Designing a minibinder against an archaeal DUF4065 domain-containing protein

Target sequence: MSDFGKVIACLKELGLKNLSIDNFQDKLVIQKVIYLLQLKGVKTGFSYDLYVRGPYSSDLTNELYPHKRELELLKTDTLLTQKELADVHEMKELFEPIKPSILEVAATYAYFAYVKHQDPITATKNVRRIKGFYPESQIAIGISRAKQFLFKPTEKELEEMKKEHEPLERASLQDMKDWS

Starting binder: SIVRDIVDKIMRNPEYRSALERYVRGRLTREQFLNFVAQVSDEEYPGLAEDKDLMPEIADEAVRELEREERR

Modelled complex:
Amino acid sequence: MSDFGKVIACLKELGLKNLSIDNFQDKLVIQKVIYLLQLKGVKTGFSYDLYVRGPYSSDLTNELYPHKRELELLKTDTLLTQKELADVHEMKELFEPIKPSILEVAATYAYFAYVKHQDPITATKNVRRIKGFYPESQIAIGISRAKQFLFKPTEKELEEMKKEHEPLERASLQDMKDWS
Amino acid sequence: SIVRDIVDKIMRNPEYRSALERYVRGRLTREQFLNFVAQVSDEEYPGLAEDKDLMPEIADEAVRELEREERR
């Protein structure tokens, strides 16, 4: 069962202001954000298929028009759970500033890697085959952000990442102080 | 016309024009370029990408337009 109220709650938490159903890029952003959030576990109940601009839900688009005012005002009574809020905030950190092409690439990679269960090499090849008209930098960024958002590292990988990260964090904090 | 509208959109947008140039220079496959044309077409006229006969026509006209421009 689809939940458009939850869609609006997610968009509000992402800080997406001035969204218009008359703007193609805004609709593209909505589609890709919700697709990636659903894969992360934020259940909004919209069915997606692969289309010319990547994963797309006609049901979601059809809900935009009768709820134009609610969308424009980001008005909803729906509350997100703590986990859903954390997932939305993680997306915000990873994808800001929002660039529609990067979201499109990220969603397309996520489709191949996490819905079709392709290995990363095969999924990357498929993204390049159908989206190769985008600059390679945008393809690489979109794939990387999809991996970061949807990746679940093993306990061993997580421990190695923590060890490598510790010295960099200290240096980064010192740099910020020097610039203040 | 629809074809002209989409070709004009490709020529005016630097990123879209770059995709056309890469195709003409052999750095995109025909499939990749047709997918690109379908995306631009659907952005300008929602649903137009479903017309599979029209996409090659637009692709070929875009190539002709770039060649005309380069002769100037």

Every structure and binding outcome here is a prediction from a modelled interface, not a measurement.

1. The starting design is the first template, which only a better variant replaces. Binder Arg22, in helix 2, hydrogen-bonds to the backbone of target Gly132 and Phe133, while loop residue Glu50 grazes target Tyr51. How does Arg22Glu + Glu50Asp change binding? Result: It erodes predicted binding, and no reliable pose emerges. Glutamate cannot donate arginine's hydrogen bonds, though either substitution could be responsible.

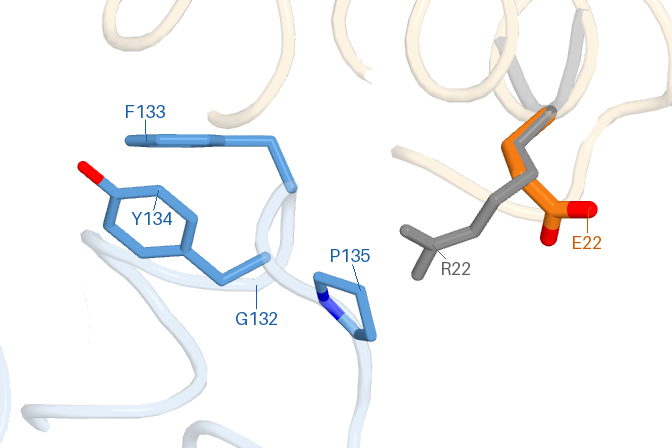
Arg22Glu overlaid on the template's pose near target Gly132 and Phe133, with the old side chain gray, the new one orange and target residues blue. Only one of the repeated predictions is pictured each time, with dashes for its possible hydrogen bonds; only those that persist from model to model count as bonds in the text.

2. In helix 3, binder Asp42 contacts target Tyr51 and Val52, and Glu43 meets target Phe24, Gln25 and Arg53. In helix 2, Glu15 brushes target Lys99 and Gln138. True or false: Glu15Tyr + Arg22Asn + Asp42Glu + Glu43Trp would cost some binding. Result: True, predicted binding is lost. The pose becomes uncertain, and no single substitution can be blamed.

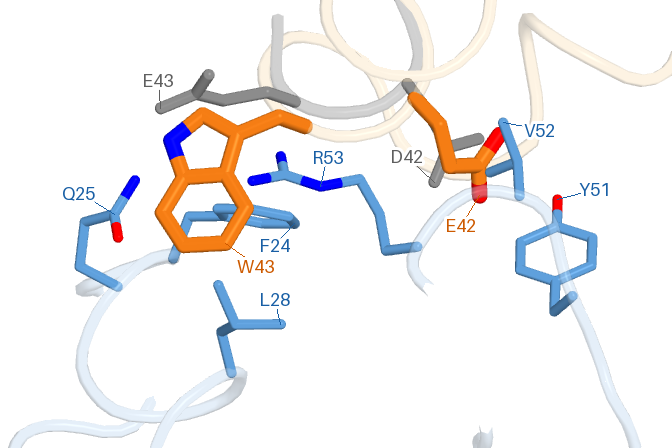
Glu43Trp and Asp42Glu overlaid on the template's pose near target Phe24, Tyr51 and Arg53.

3. Binder Glu31, in helix 3, forms a salt bridge with target Arg129. Is Glu31Arg an upgrade? Result: No, a predicted downgrade, with no dependable placement. Reversing the charge probably turns attraction into repulsion.

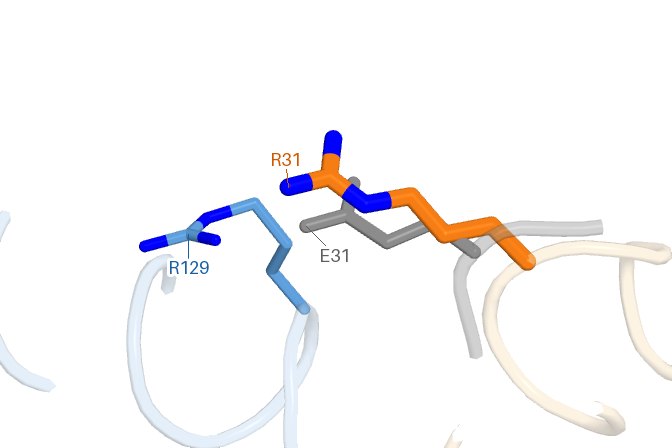
Glu31Arg beside target Arg129.

4. Binder Gln39, in helix 3, lies against target Val52, Arg53 and Phe133 and hydrogen-bonds to Glu104, Lys131 and Tyr134. Binder Glu43 pairs with target Arg53. What does Gln39Asn + Glu43Gln do to binding? Result: It boosts predicted binding and becomes the template. Asn39 keeps the bond to target Glu104 and adds a backbone hydrogen bond with Arg53. Gln43 gives up the salt bridge but holds target Phe24 and Gln25. Binder Asn35 gains a bond to the backbone of target Ile130, so the helix may sit better overall.

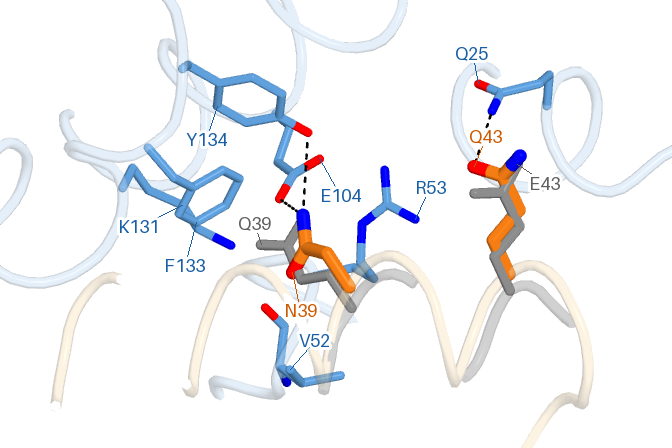
Gln39Asn and Glu43Gln among target Gln25, Arg53, Glu104 and Phe133.

5. Binder Gln43 touches target Phe24 and Gln25, and loop residue Gly47 skims target Tyr51. True or false: Gln43Leu + Gly47Phe would weaken binding. Result: True, modelled binding falls. Leu43 rests against target Gln25 and Arg53, and Phe47 reaches target Tyr56. However, binder Asn39 loses its bond to target Glu104, and Asp42 loses its packing with target Tyr51 and Val52. The new greasy contacts seem to come at their neighbours' expense.

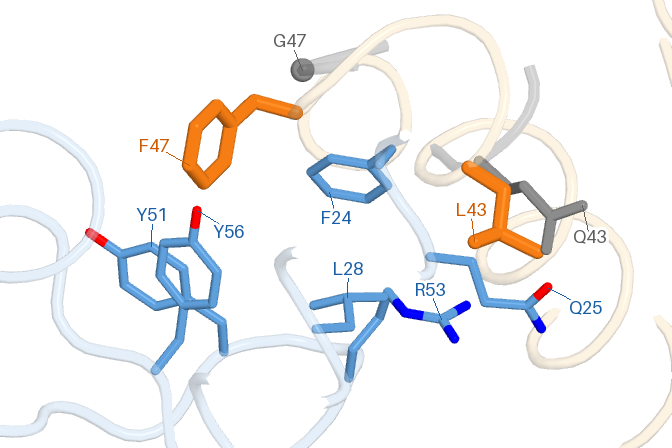
Gln43Leu and Gly47Phe near target Gln25, Arg53 and Tyr56.

6. In helix 3, binder Asn35 bonds to target Ile130 and joins Phe36 against target Phe133, while Ala38 grazes target Val52. Binder Gly47 lies by target Tyr51. Is Asn35Trp + Phe36Ile + Ala38Leu + Gly47Trp an upgrade? Result: No, a large predicted downgrade, without a credible pose. The added bulk may crowd the interface, but the cause is not isolated.

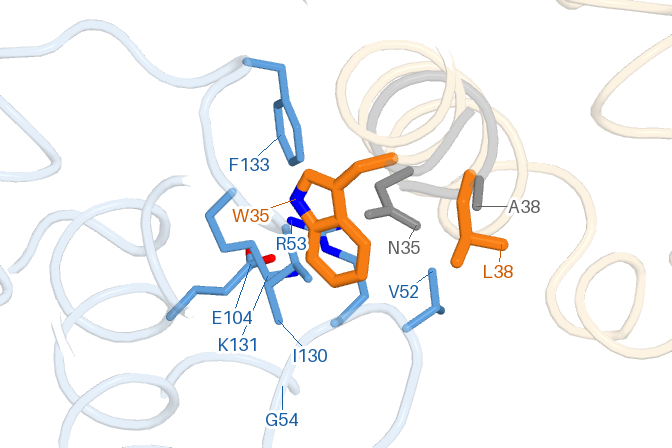
Asn35Trp and Ala38Leu overlaid on the template's pose near target Val52, Ile130 and Phe133.

7. Binder Glu31 pairs with target Arg129, and loop residue Ala49 nestles against target Val52. How does Glu31Trp + Ala49Ile affect binding? Result: It sharply erodes predicted binding, leaving the pose unresolved. Both replacements of Glu31 remove its negative charge, suggesting that the salt bridge matters, although Ile49 could also contribute.

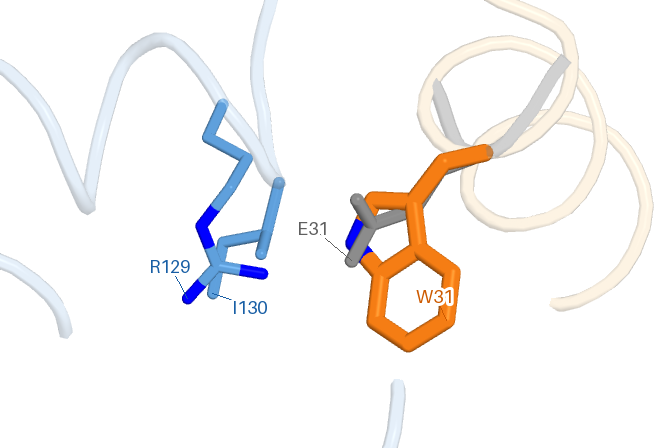
Glu31Trp overlaid on the template's pose near target Arg129 and Ile130.

8. Binder Phe36 leans on target Phe133, and Gln43 on target Phe24 and Gln25. True or false: Phe36Tyr + Gln43Arg would cost binding. Result: True, much predicted binding is lost, and the model cannot settle on a pose. The added hydroxyl may suit a nonpolar contact poorly, but the two effects cannot be separated.

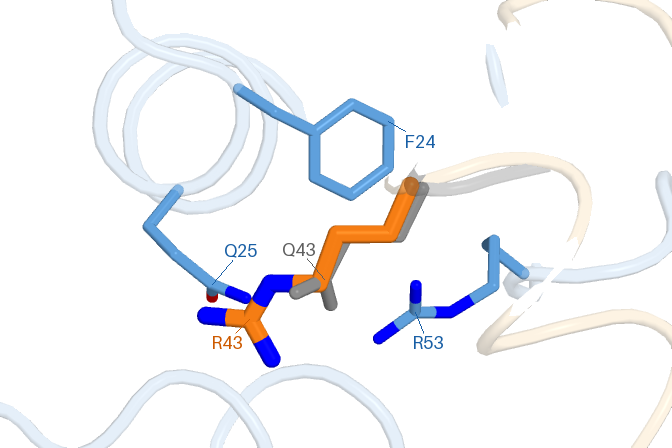
Gln43Arg overlaid on the template's pose near target Phe24, Gln25 and Arg53.

9. Binder Arg22 bonds to the backbone of target Phe133, and Asn39 contacts target Arg53, Glu104 and Phe133. Is Arg22Tyr + Asn39Lys an upgrade? Result: No, a steep predicted downgrade, with no trustworthy pose. Lysine might pair with target Glu104, but it also brings positive charge near target Arg53 and Lys131. Tyr22 may share the blame.

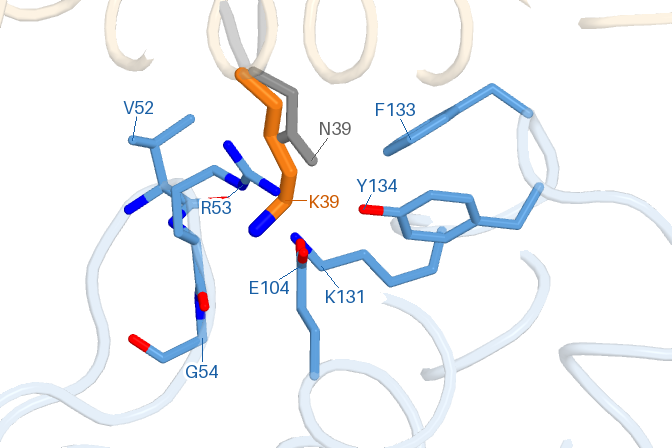
Asn39Lys overlaid on the template's pose near target Arg53, Glu104 and Lys131.

10. Binder Gln43 touches target Phe24 and hydrogen-bonds to Gln25. What does Gln43Lys alone do to binding? Result: It greatly erodes predicted binding, and the placement becomes uncertain. In this template, lysine may disturb the bond to target Gln25 or be repelled by target Arg53.

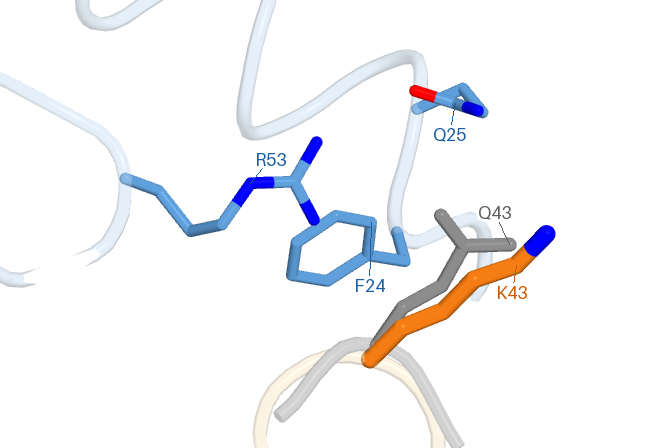
Gln43Lys beside target Phe24, Gln25 and Arg53.

11. Binder Arg22 bonds to target Phe133, while Asp42 hydrogen-bonds to target Tyr51 and touches Val52. True or false: Arg22Ala + Asp42Trp would reduce binding. Result: True, computed binding drops. Trp42 spreads across target Phe24, Val52, Arg53 and Tyr56, but the Tyr51 bond disappears. Ala22 makes no lasting contact, and binder Ala49 leaves target Val52. Broader packing apparently fails to repay these losses.

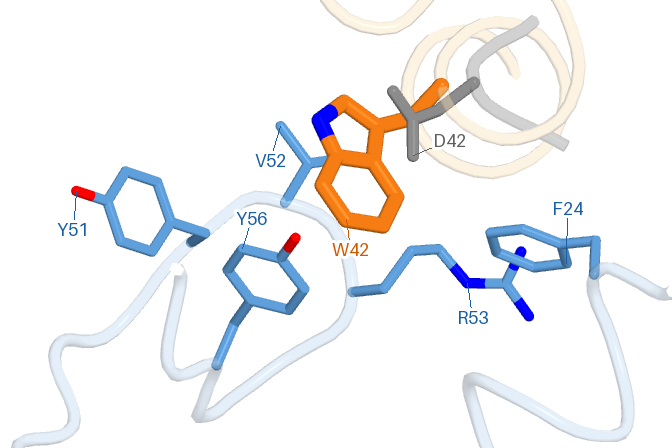
Asp42Trp among target Phe24, Tyr51, Val52, Arg53 and Tyr56.

12. Binder Arg22 still bonds to the backbone of target Phe133. Is Arg22Phe an upgrade? Result: No, a major predicted downgrade, lacking a reliable pose. A bulky ring with no hydrogen-bond donor may fit poorly beside exposed backbone.

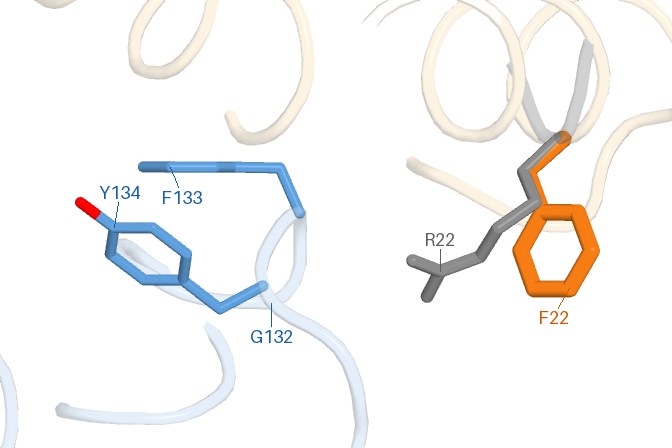
Arg22Phe overlaid on the template's pose near target Gly132, Phe133 and Tyr134.

13. Binder Phe36 meets target Phe133, and Gln43 meets target Phe24 and Gln25. How does Phe36Val + Gln43Glu change binding? Result: It severely erodes predicted binding, and no convincing pose remains. The starting design accommodates Glu43, so suspicion leans toward valine, which may be too small to cover target Phe133.

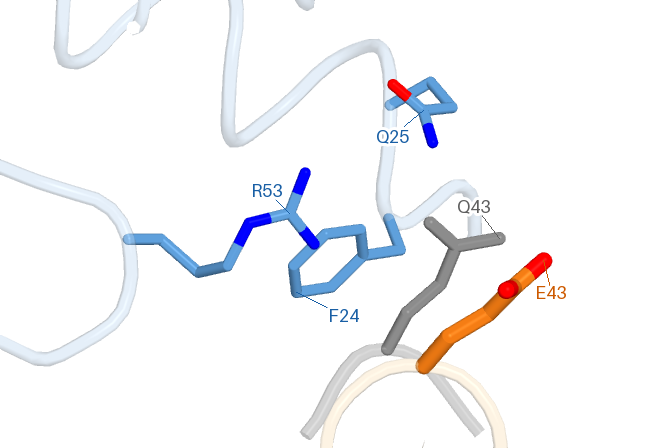
Gln43Glu overlaid on the template's pose near target Phe24, Gln25 and Arg53.

14. Binder Ala19, in helix 2, has no consistent contact with the target. True or false: Ala19Val would cost binding. Result: False; it gains predicted binding and becomes the template. Val19 only brushes target Phe133. It may fill a little space at the interface's edge, but so light a contact hardly explains the gain.

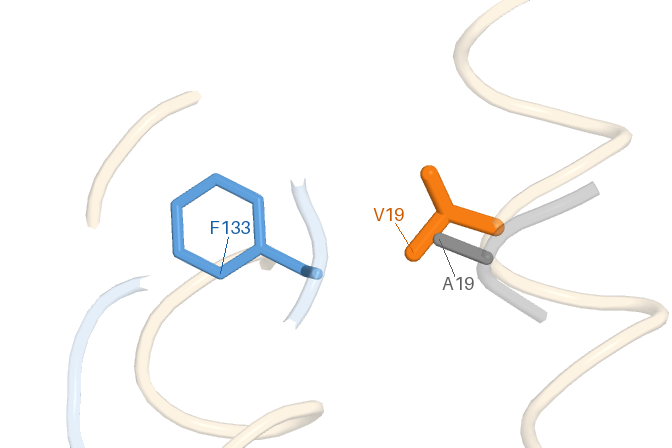
Ala19Val beside target Phe133.

15. Binder loop residue Leu28 rests against target Phe133, and Asn39 contacts target Arg53, Glu104, Phe133 and Tyr134. Is Leu28Glu + Asn39Tyr an upgrade? Result: No, a large predicted downgrade, with the pose in doubt. Putting a charge into a hydrophobic contact is a plausible cause, though Tyr39 is not tested alone.

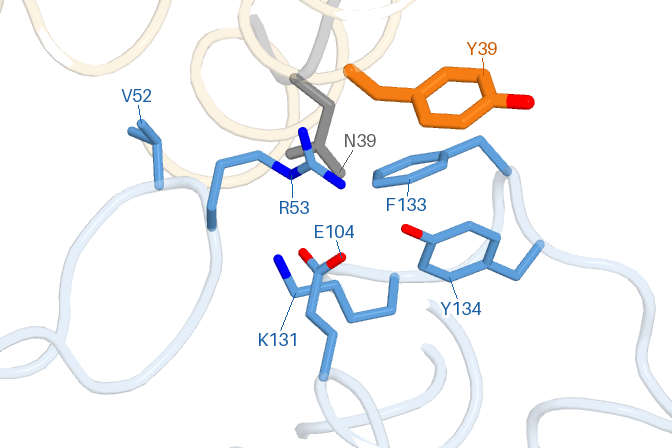
Asn39Tyr among target Arg53, Glu104, Phe133 and Tyr134.

16. Binder Arg12 (helix 1) and Ser41 (helix 3) make no lasting target contacts. Gln43 touches target Phe24 and bonds to Gln25 and Arg53, while Glu50 grazes target Tyr51. What does Arg12Ser + Ser41Val + Gln43Lys + Glu50Leu do to binding? Result: It boosts predicted binding and becomes the template. Leu50 settles against target Tyr51, Lys43 keeps only the Phe24 contact, and binder Asp42 gains a salt bridge with target Arg53. Ser12 and Val41 still make no regular contact. Since Gln43Lys alone fares badly in an earlier template, the surrounding substitutions probably offset or remove its cost.

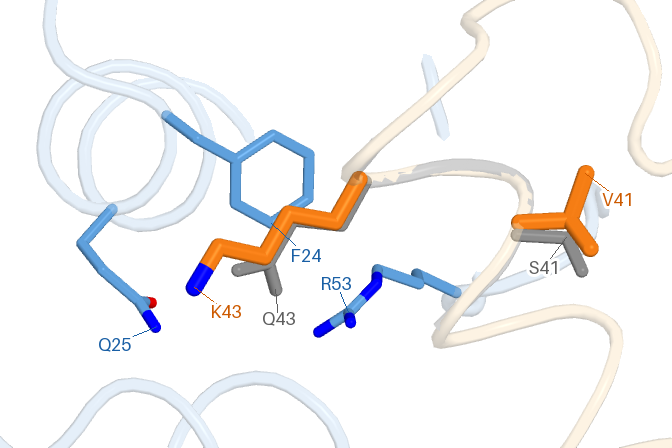
Gln43Lys and Ser41Val near target Phe24, Gln25 and Arg53.

17. Binder Arg22 bonds to the backbone of target Gly132 and Phe133, and Asn39 contacts target Arg53, Glu104, Phe133 and Tyr134. True or false: Arg22Asn + Asn39Trp would cost binding. Result: False; it gains predicted binding and becomes the template. Trp39 keeps the position's hydrogen bonds and adds packing against target Tyr134 and Trp179. Binder Asp42 gains contact with target Val52, and Pro46 a backbone bond to target Tyr51. Asn22 makes no lasting contact, so Arg22's bonds are dispensable here. Tryptophan's broad ring and hydrogen-bond donor plausibly compensate, though neither substitution is isolated.

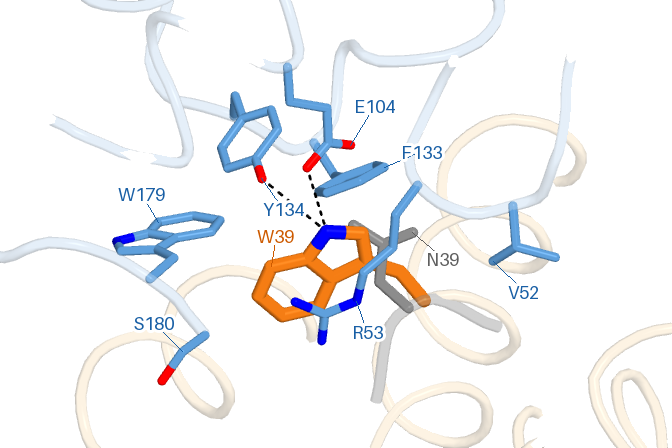
Asn39Trp among target Arg53, Glu104, Phe133, Tyr134 and Trp179.

This variant is the best overall, with a confidently modelled interface and far better predicted binding than the start. It carries Arg12Ser + Ala19Val + Arg22Asn + Ser41Val + Gln39Trp + Glu43Lys + Glu50Leu.

Final binder: SIVRDIVDKIMSNPEYRSVLENYVRGRLTREQFLNFVAWVVDKEYPGLALDKDLMPEIADEAVRELEREERR

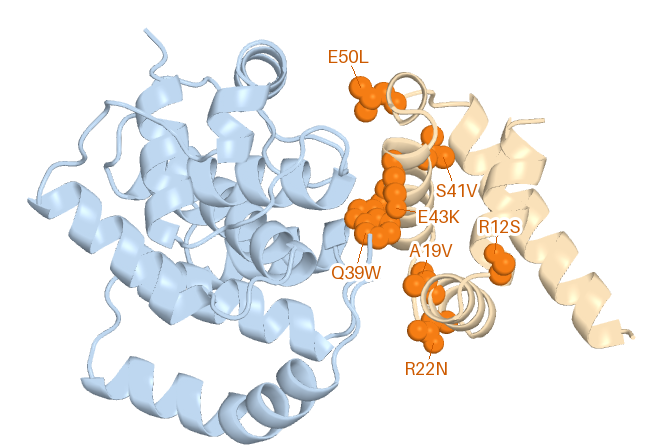
The final complex, with the target pale blue, the binder pale orange and side chains that differ from the start shown as orange spheres.

The predictions favor a binder whose helix 3 carries the interface. Tryptophan at binder position 39 combines aromatic packing with hydrogen bonds to target Arg53, Glu104 and Tyr134. Hydrophobic Leu28 and Phe36 cover target Phe133, and Val19 lies against target Trp179. Acidic Glu31 and Asp42 pair with target Arg129 and Arg53, while the amides Gln32 and Asn35 bond to the backbone of target Arg128 and Ile130. Binder Leu50 offers target Tyr51 a nonpolar partner.

The predictions most clearly disfavor a positive charge at binder position 31 and phenylalanine at 22. Replacing Leu28, Phe36 or Asp42, or enlarging Gly47, also looks risky, though that evidence comes from combined substitutions. Lys43 and the loss of Arg22 are tolerated only in some settings, so each should be judged together with the rest of the design.